# Fitting a nanobody to the surface of YbeY

This site on YbeY, an rRNA maturation RNase from Candidatus Berkelbacteria, posed a mixed chemical problem: hydrophobic side chains lay among charged ones across helices, strands and a loop. A binder had to cover the greasy patches without burying charges unpaired.

Target sequence: MGCVKNCKRKTFVIRLKNLSTIKLDEKILYRFSKQIIDKSYHVEIIFVNKKKIKILNQKYRNLNQETDILTFTDEKKDSLHQIIICPEIAEKNSHQYNNNFEKELELLIFHGLQHIIGKHHL

Starting nanobody: QVQLVESGGGLVQAGGSLRLSCAASGYIDGISTLGWYRQAPGKERELVAGILIELGTTYYADSVKGRFTISRDNAKNTVYLQMNSLKPEDTAVYYCAARIFPRVSLSYWGQGTQVTVSS

This is the structural model for those sequences.
Amino acid sequence: MGCVKNCKRKTFVIRLKNLSTIKLDEKILYRFSKQIIDKSYHVEIIFVNKKKIKILNQKYRNLNQETDILTFTDEKKDSLHQIIICPEIAEKNSHQYNNNFEKELELLIFHGLQHIIGKHHL
Amino acid sequence: QVQLVESGGGLVQAGGSLRLSCAASGYIDGISTLGWYRQAPGKERELVAGILIELGTTYYADSVKGRFTISRDNAKNTVYLQMNSLKPEDTAVYYCAARIFPRVSLSYWGQGTQVTVSS
């Protein structure tokens, strides 16, 4: 095995998919996401309604309740990582805390991306 | 405790088609994501396509978008990769991989199936 560095760069891909009924400024959210995660990751950020995220939470966490975010990740950087966000719940939370809706979404995205980046487990 | 078995590889002329299958068995209820990866000789393994099982959302690498389609047959616990308009650059060993939720779970990998595209 030589000490030659791998000259090929991994393709960096962030894909946003809005499956919710709430209109989102995807260009701003994409630009924000690129500032946080490096080019070695493949990440989907998927926005879903309350019913969909509750189904996911029940199936995978055995919790029959709504949640604002779920992150599907593993120990391999080159895996497809997924962040699922419910913008309806984010909007509700922003009103409850008198916060900006777009900032609430950015906080959730930051949380999910940090989870992916920081999980070199175990 | 997930076993993945790929099939459907082979030799095909450029412009041709193949359909790969990934049959999953064992503890399959916990699978959140199934993906197809490929590795050509002397190259890094790369993600080709993926599917988030519960939502049915699909992901494609730019190099295969519009040519490859990932799909799922729930009744058979099988995920497919339909590969159309094949190019010599698609020549690789293709691997199926599964992620188990809820926490950071180990990825499970099949043994791989060879796809060779001749000009």

All structures and binding outcomes here were computed, not measured. Residues are numbered sequentially along each chain, not by an antibody scheme, and every replacement was in the binder.

## CDR2 on the strands, CDR3 on the loop

Round 1 tried Y59L in CDR2. The tyrosine had rested against target V13, R15, E44 and L80 and hydrogen-bonded to H42. When Y59L was modeled, the complex was greatly destabilized. No reliable pose emerged, but leucine may have been too short and nonpolar for this partly charged patch.

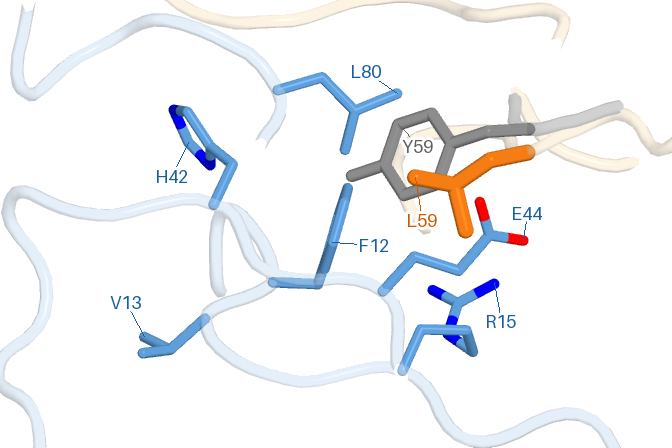
Y59L near target R15, H42 and E44, with the old side chain gray, the new one orange and target residues blue. In every panel, a dashed line is a polar contact in that particular model; the text follows the consensus of the predictions, so the two can differ.

Round 2 combined L55F+T57I. Both original residues had touched target I46, and the leucine also reached K52 and L56. According to the model, the pair likely diminished binding sharply. The binder could not be placed with confidence; added bulk at either position may have crowded the interface.

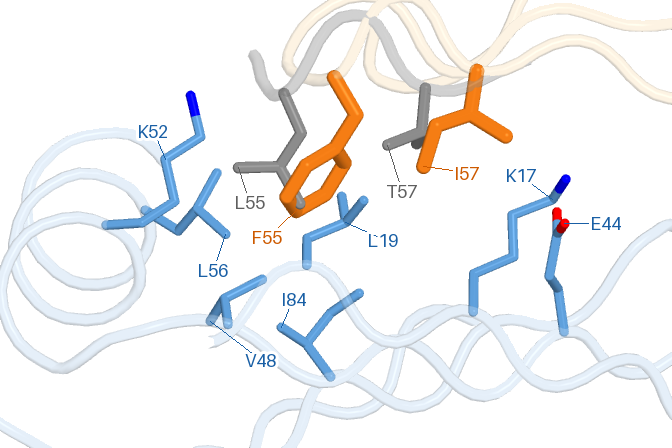
L55F+T57I near target K17, V48, K52 and L56.

Round 3 introduced S107Y in CDR3, where serine had hydrogen-bonded to target D74. Carrying it, the nanobody was predicted to bind more weakly than the starting design. The ring lay against target D74 and S79 without that bond, and binder Y37 lost its hydrogen bond to the target L80 backbone. The new packing apparently did not repay those losses.

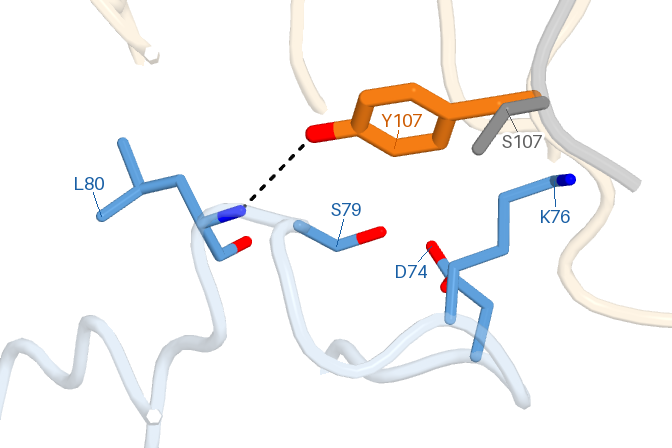
S107Y beside target D74 and S79.

Round 4 tested T57V, at a threonine touching target I46. In the model, the complex was stabilized, and this became the best design so far. Valine kept the contact, while binder Y37 gained one with target S79 and binder Y59 lost its hydrogen bond to target H42. Exchanging a hydroxyl for a methyl probably suited the hydrophobic neighbor without demanding more room.

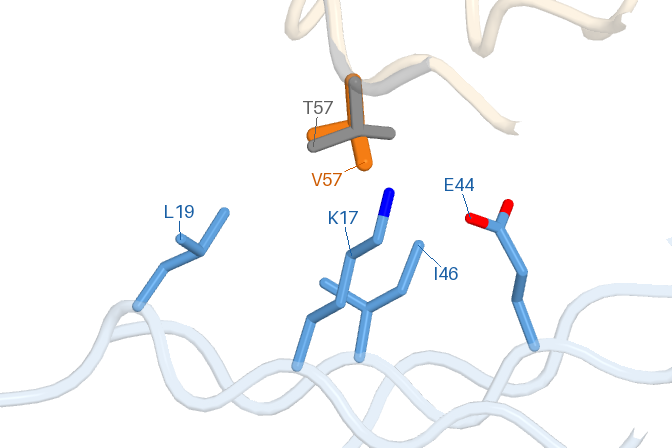
T57V beside target K17 and I46.

Round 5 applied V57Y to that new valine against target I46. The model indicated that binding was likely much diminished. It offered no dependable pose, but the ring was plausibly too large for a space that accepted threonine and valine.

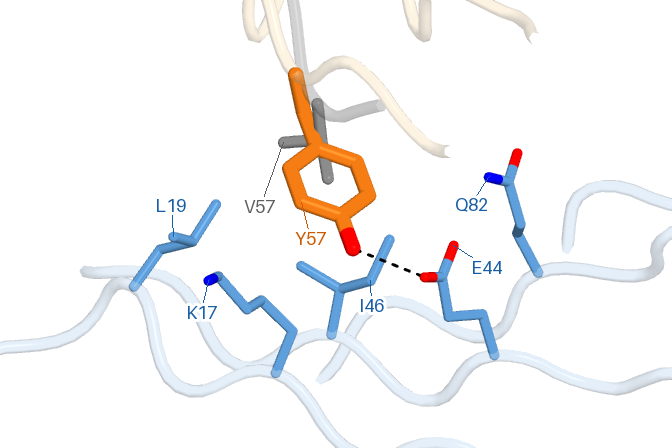
V57Y near target K17, E44 and I46.

## CDR3 around target F72, and its CDR2 partners

Round 6 paired Y59F+R99L. The tyrosine had covered target V13, R15, E44 and L80. The arginine had lain along target F72, T73 and D74, forming a salt bridge with D74 and hydrogen bonds to the T73 and L80 backbones. With both replacements, the nanobody was predicted to be far weaker than the best design so far. Its placement was uncertain. Leucine could make none of arginine's polar bonds, although the missing tyrosine hydroxyl may also have mattered.

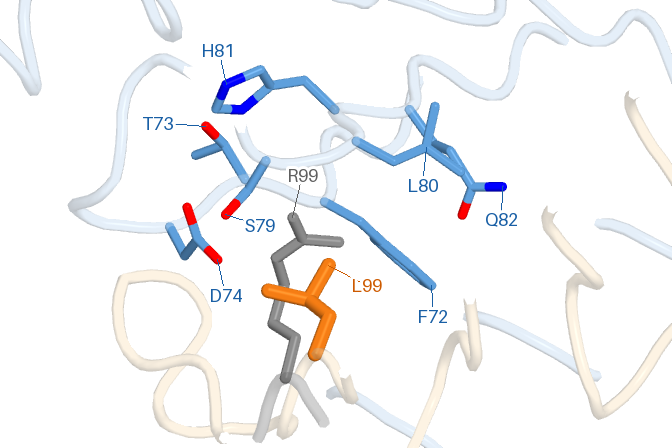
R99L near target F72, D74 and L80.

Round 7 tried F101G+R103P. The phenylalanine had contacted target Y60, R61, T71 and F72, whereas the arginine had no consistent partner. When the pair was modeled, the complex was stabilized, and both were carried forward. Glycine only grazed target Y60 and F72, and proline grazed Y60. Binder S107 gained packing against target D74, while binder E54 lost some against the helix. These contacts did not readily explain the gain; a more favorable loop shape was one possibility.

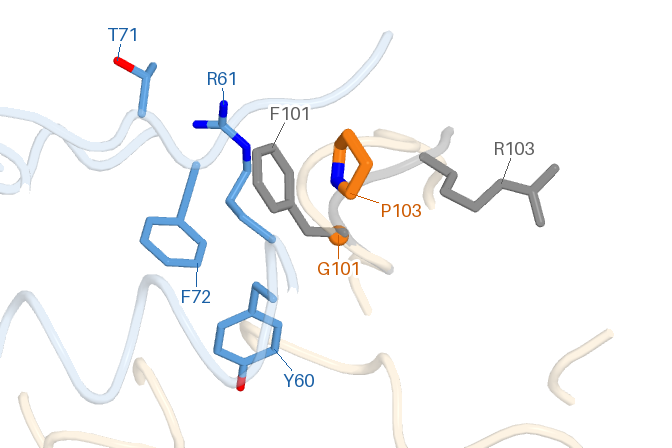
F101G+R103P near target Y60, R61 and F72.

Round 8 made L55Q+R99N, replacing the leucine against target K52 and L56 and the arginine paired with target D74. From the prediction, the pair likely weakened binding severely. No trustworthy pose resulted. Glutamine presumably offered a poorer hydrophobic surface and asparagine lacked arginine's reach and charge, but their effects could not be separated.

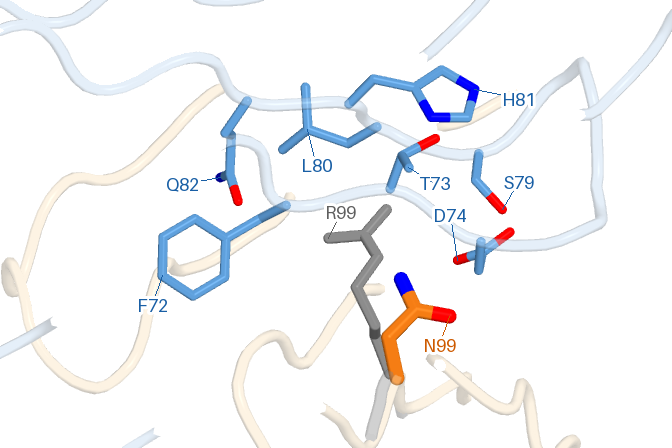
R99N, laid onto the earlier design's pose, near target F72, D74 and L80.

Round 9 combined Y59R+P102M. The tyrosine had occupied the patch around target R15, and the proline had touched target Y60, R61 and F72. This variant was expected to bind far more weakly than the best design so far. The new arginine sat close to target R15, suggesting charge repulsion, and binder Y60 lost its backbone hydrogen bond to that residue. Methionine merely brushed target Y60, so either replacement could have contributed.

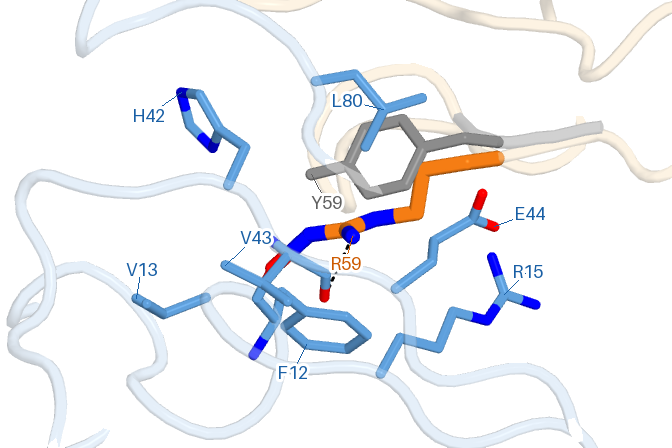
Y59R near target R15, E44 and L80.

## The hydrophobic center and its polar borders

Round 10 tested L52F+L106K. Binder L52 had rested on target F72 and Q82, while binder L106 only skimmed target D74 and E75. The modeled complex was stabilized, making this the best design so far. Phenylalanine kept leucine's partners and added target L56 and I84, while lysine remained peripheral. Fuller hydrophobic packing seemed the likely reason, though a positive charge near the acidic loop could also have helped.

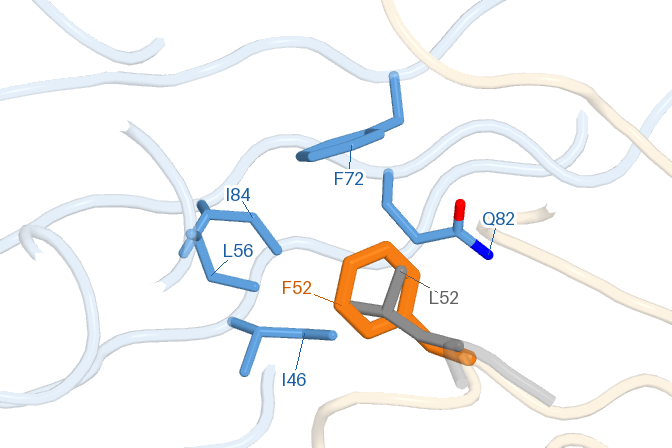
L52F among target L56, F72, Q82 and I84.

Round 11 introduced V104G+S107Y. The valine had no steady contact; the serine now touched target D74 and hydrogen-bonded to E75. By the model's account, the pair likely diminished binding. Glycine grazed target K119, and tyrosine met target D74 and S79 without the E75 bonds. As in round 3, losing serine's hydrogen bonding may have been costly, despite new bonds elsewhere.

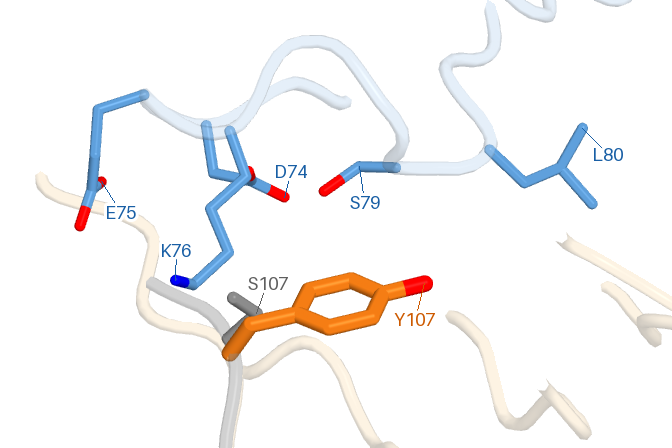
S107Y beside target D74, E75 and S79.

Round 12 tried Y59Q, where the ring had contacted target V13, R15 and L80. Carrying it, the nanobody was predicted to bind about as well as the best design so far, which kept its tyrosine. Glutamine lay against target F12 and L80 and hydrogen-bonded to R15 and E44, while binder T58 lost its backbone bond to target K17. Polar bonds unavailable to leucine may have compensated for the missing ring.

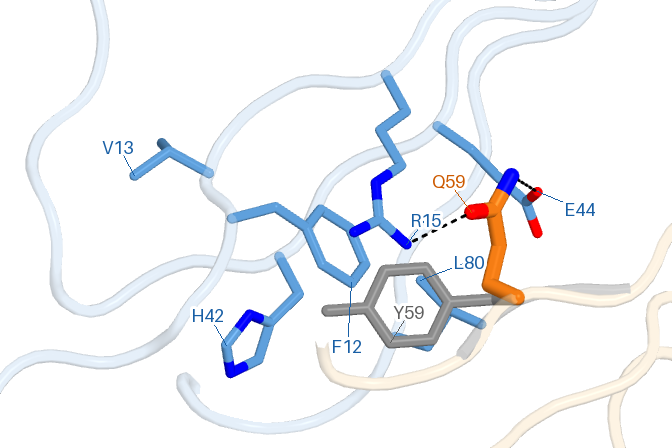
Y59Q near target F12, R15, E44 and L80.

## CDR1 and the contacts around the helix

Round 13 made D29N+I31P in CDR1. The aspartate had scarcely reached target K59, and the isoleucine backbone had hydrogen-bonded to target Y60. When these were modeled, the complex was destabilized. Both contacts survived, but others shifted: binder Y37 left target S79, and binder Y59 left target R15. Lost charge attraction or a stiffer backbone may have been responsible.

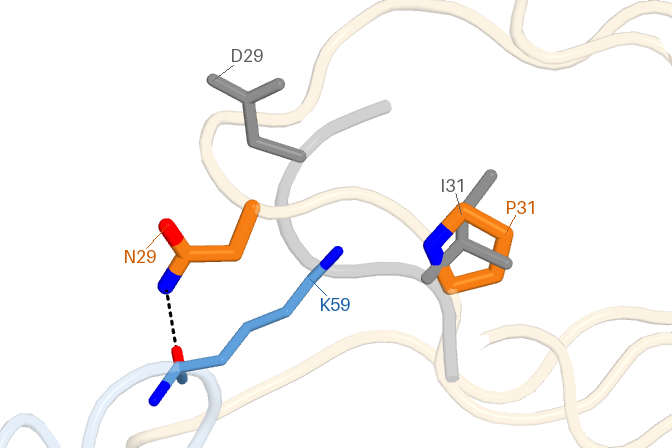
D29N+I31P near target K59.

Round 14 paired L55N+Y59R. The leucine had touched target I46 and V48, and the tyrosine target V13, R15 and L80. The calculation suggested that binding was likely greatly reduced. Without a reliable pose, the suspected causes were lost hydrophobic contact and, again, repulsion from target R15.

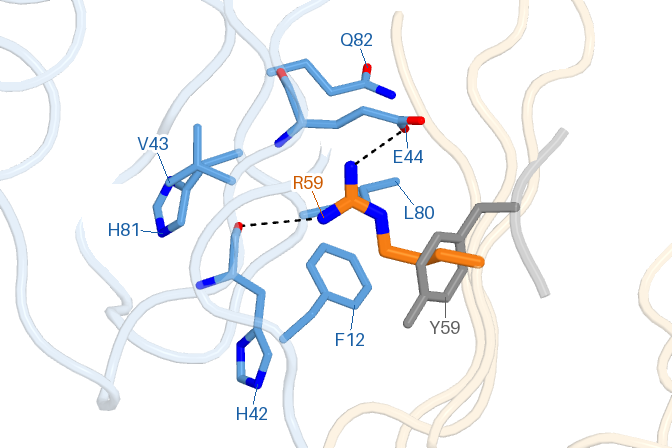
Y59R with target F12, H42, E44 and L80.

Round 15 tested L55K+G101K, replacing the leucine on target I46 and V48 and the glycine that grazed target Y60 and F72. With both lysines, the nanobody was predicted to be much weaker than the best design so far. No convincing arrangement emerged. Charge on a hydrophobic patch, or lost glycine flexibility, could have accounted for this.

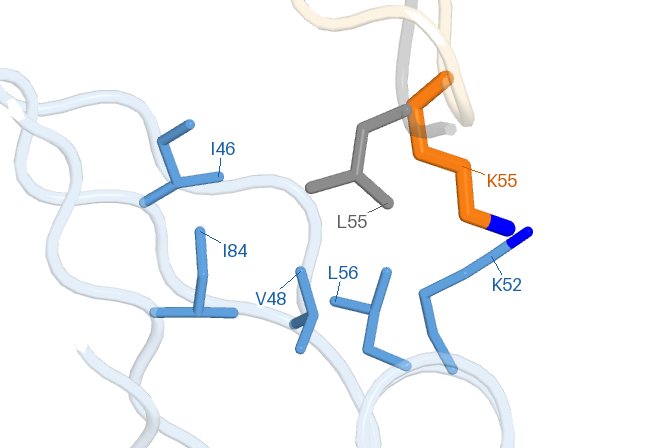
L55K, laid onto the earlier design's pose, near target I46, V48 and K52.

Round 16 combined T33K+E54T. The threonine had hydrogen-bonded to target Q82; the glutamate had touched target L56 and formed a salt bridge with K59. Once modeled, the complex was strongly destabilized. Lysine paired with target D74 and bonded to the L80 backbone, while the new threonine bonded to target Y60. Both original polar links disappeared, however, and lysine may have competed with binder R99 for the same partners.

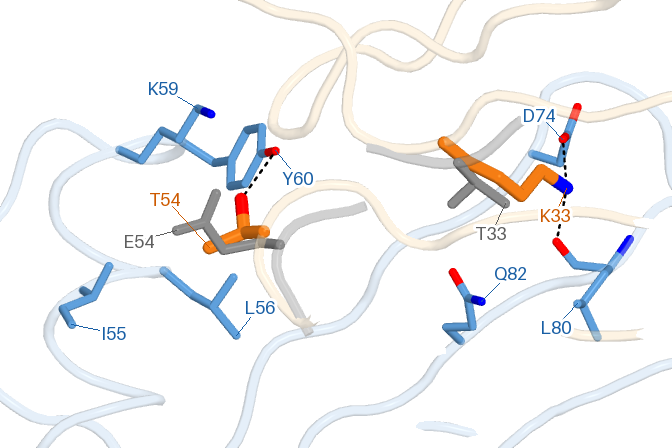
T33K+E54T near target K59, Y60, D74 and Q82.

## The interface as a whole

The best design overall carried L52F+T57V+F101G+R103P+L106K and was predicted to bind far better than the starting nanobody, with a confidently modeled interface.

Final sequence: QVQLVESGGGLVQAGGSLRLSCAASGYIDGISTLGWYRQAPGKERELVAGIFIELGVTYYADSVKGRFTISRDNAKNTVYLQMNSLKPEDTAVYYCAARIGPPVSKSYWGQGTQVTVSS

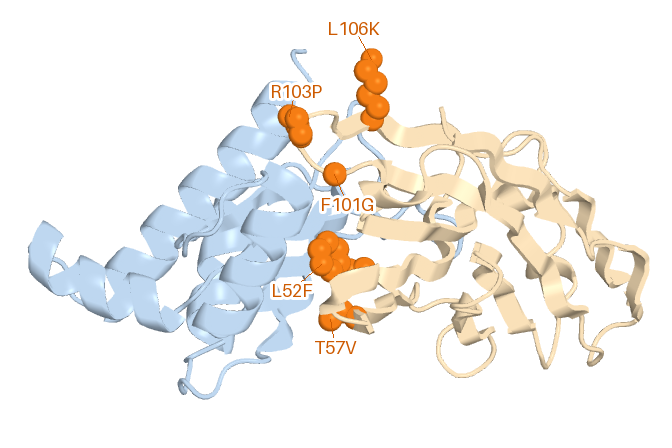
The final complex, with the target pale blue, the binder pale orange and the replaced side chains as orange spheres.

The predictions favored hydrophobic CDR2 side chains matched to the available space: phenylalanine at 52 against target L56, F72 and I84, leucine at 55, and compact valine at 57 against target I46. Around these, they favored keeping binder R99 and S107 on the acidic loop, T33 bonded to target Q82, and E54 paired with target K59. Binder position 59 accepted tyrosine or glutamine, both neutral with polar tips, while 101 needed no aromatic ring when accompanied by R103P.

The predictions disfavored tyrosine at binder positions 57 and 107 and leucine at 59. They also argued against arginine at 59, polar or charged residues at 55, replacing R99, and D29N+I31P. Those warnings, like the preferences at 33, 52 and 54, were less certain because they rested on paired replacements.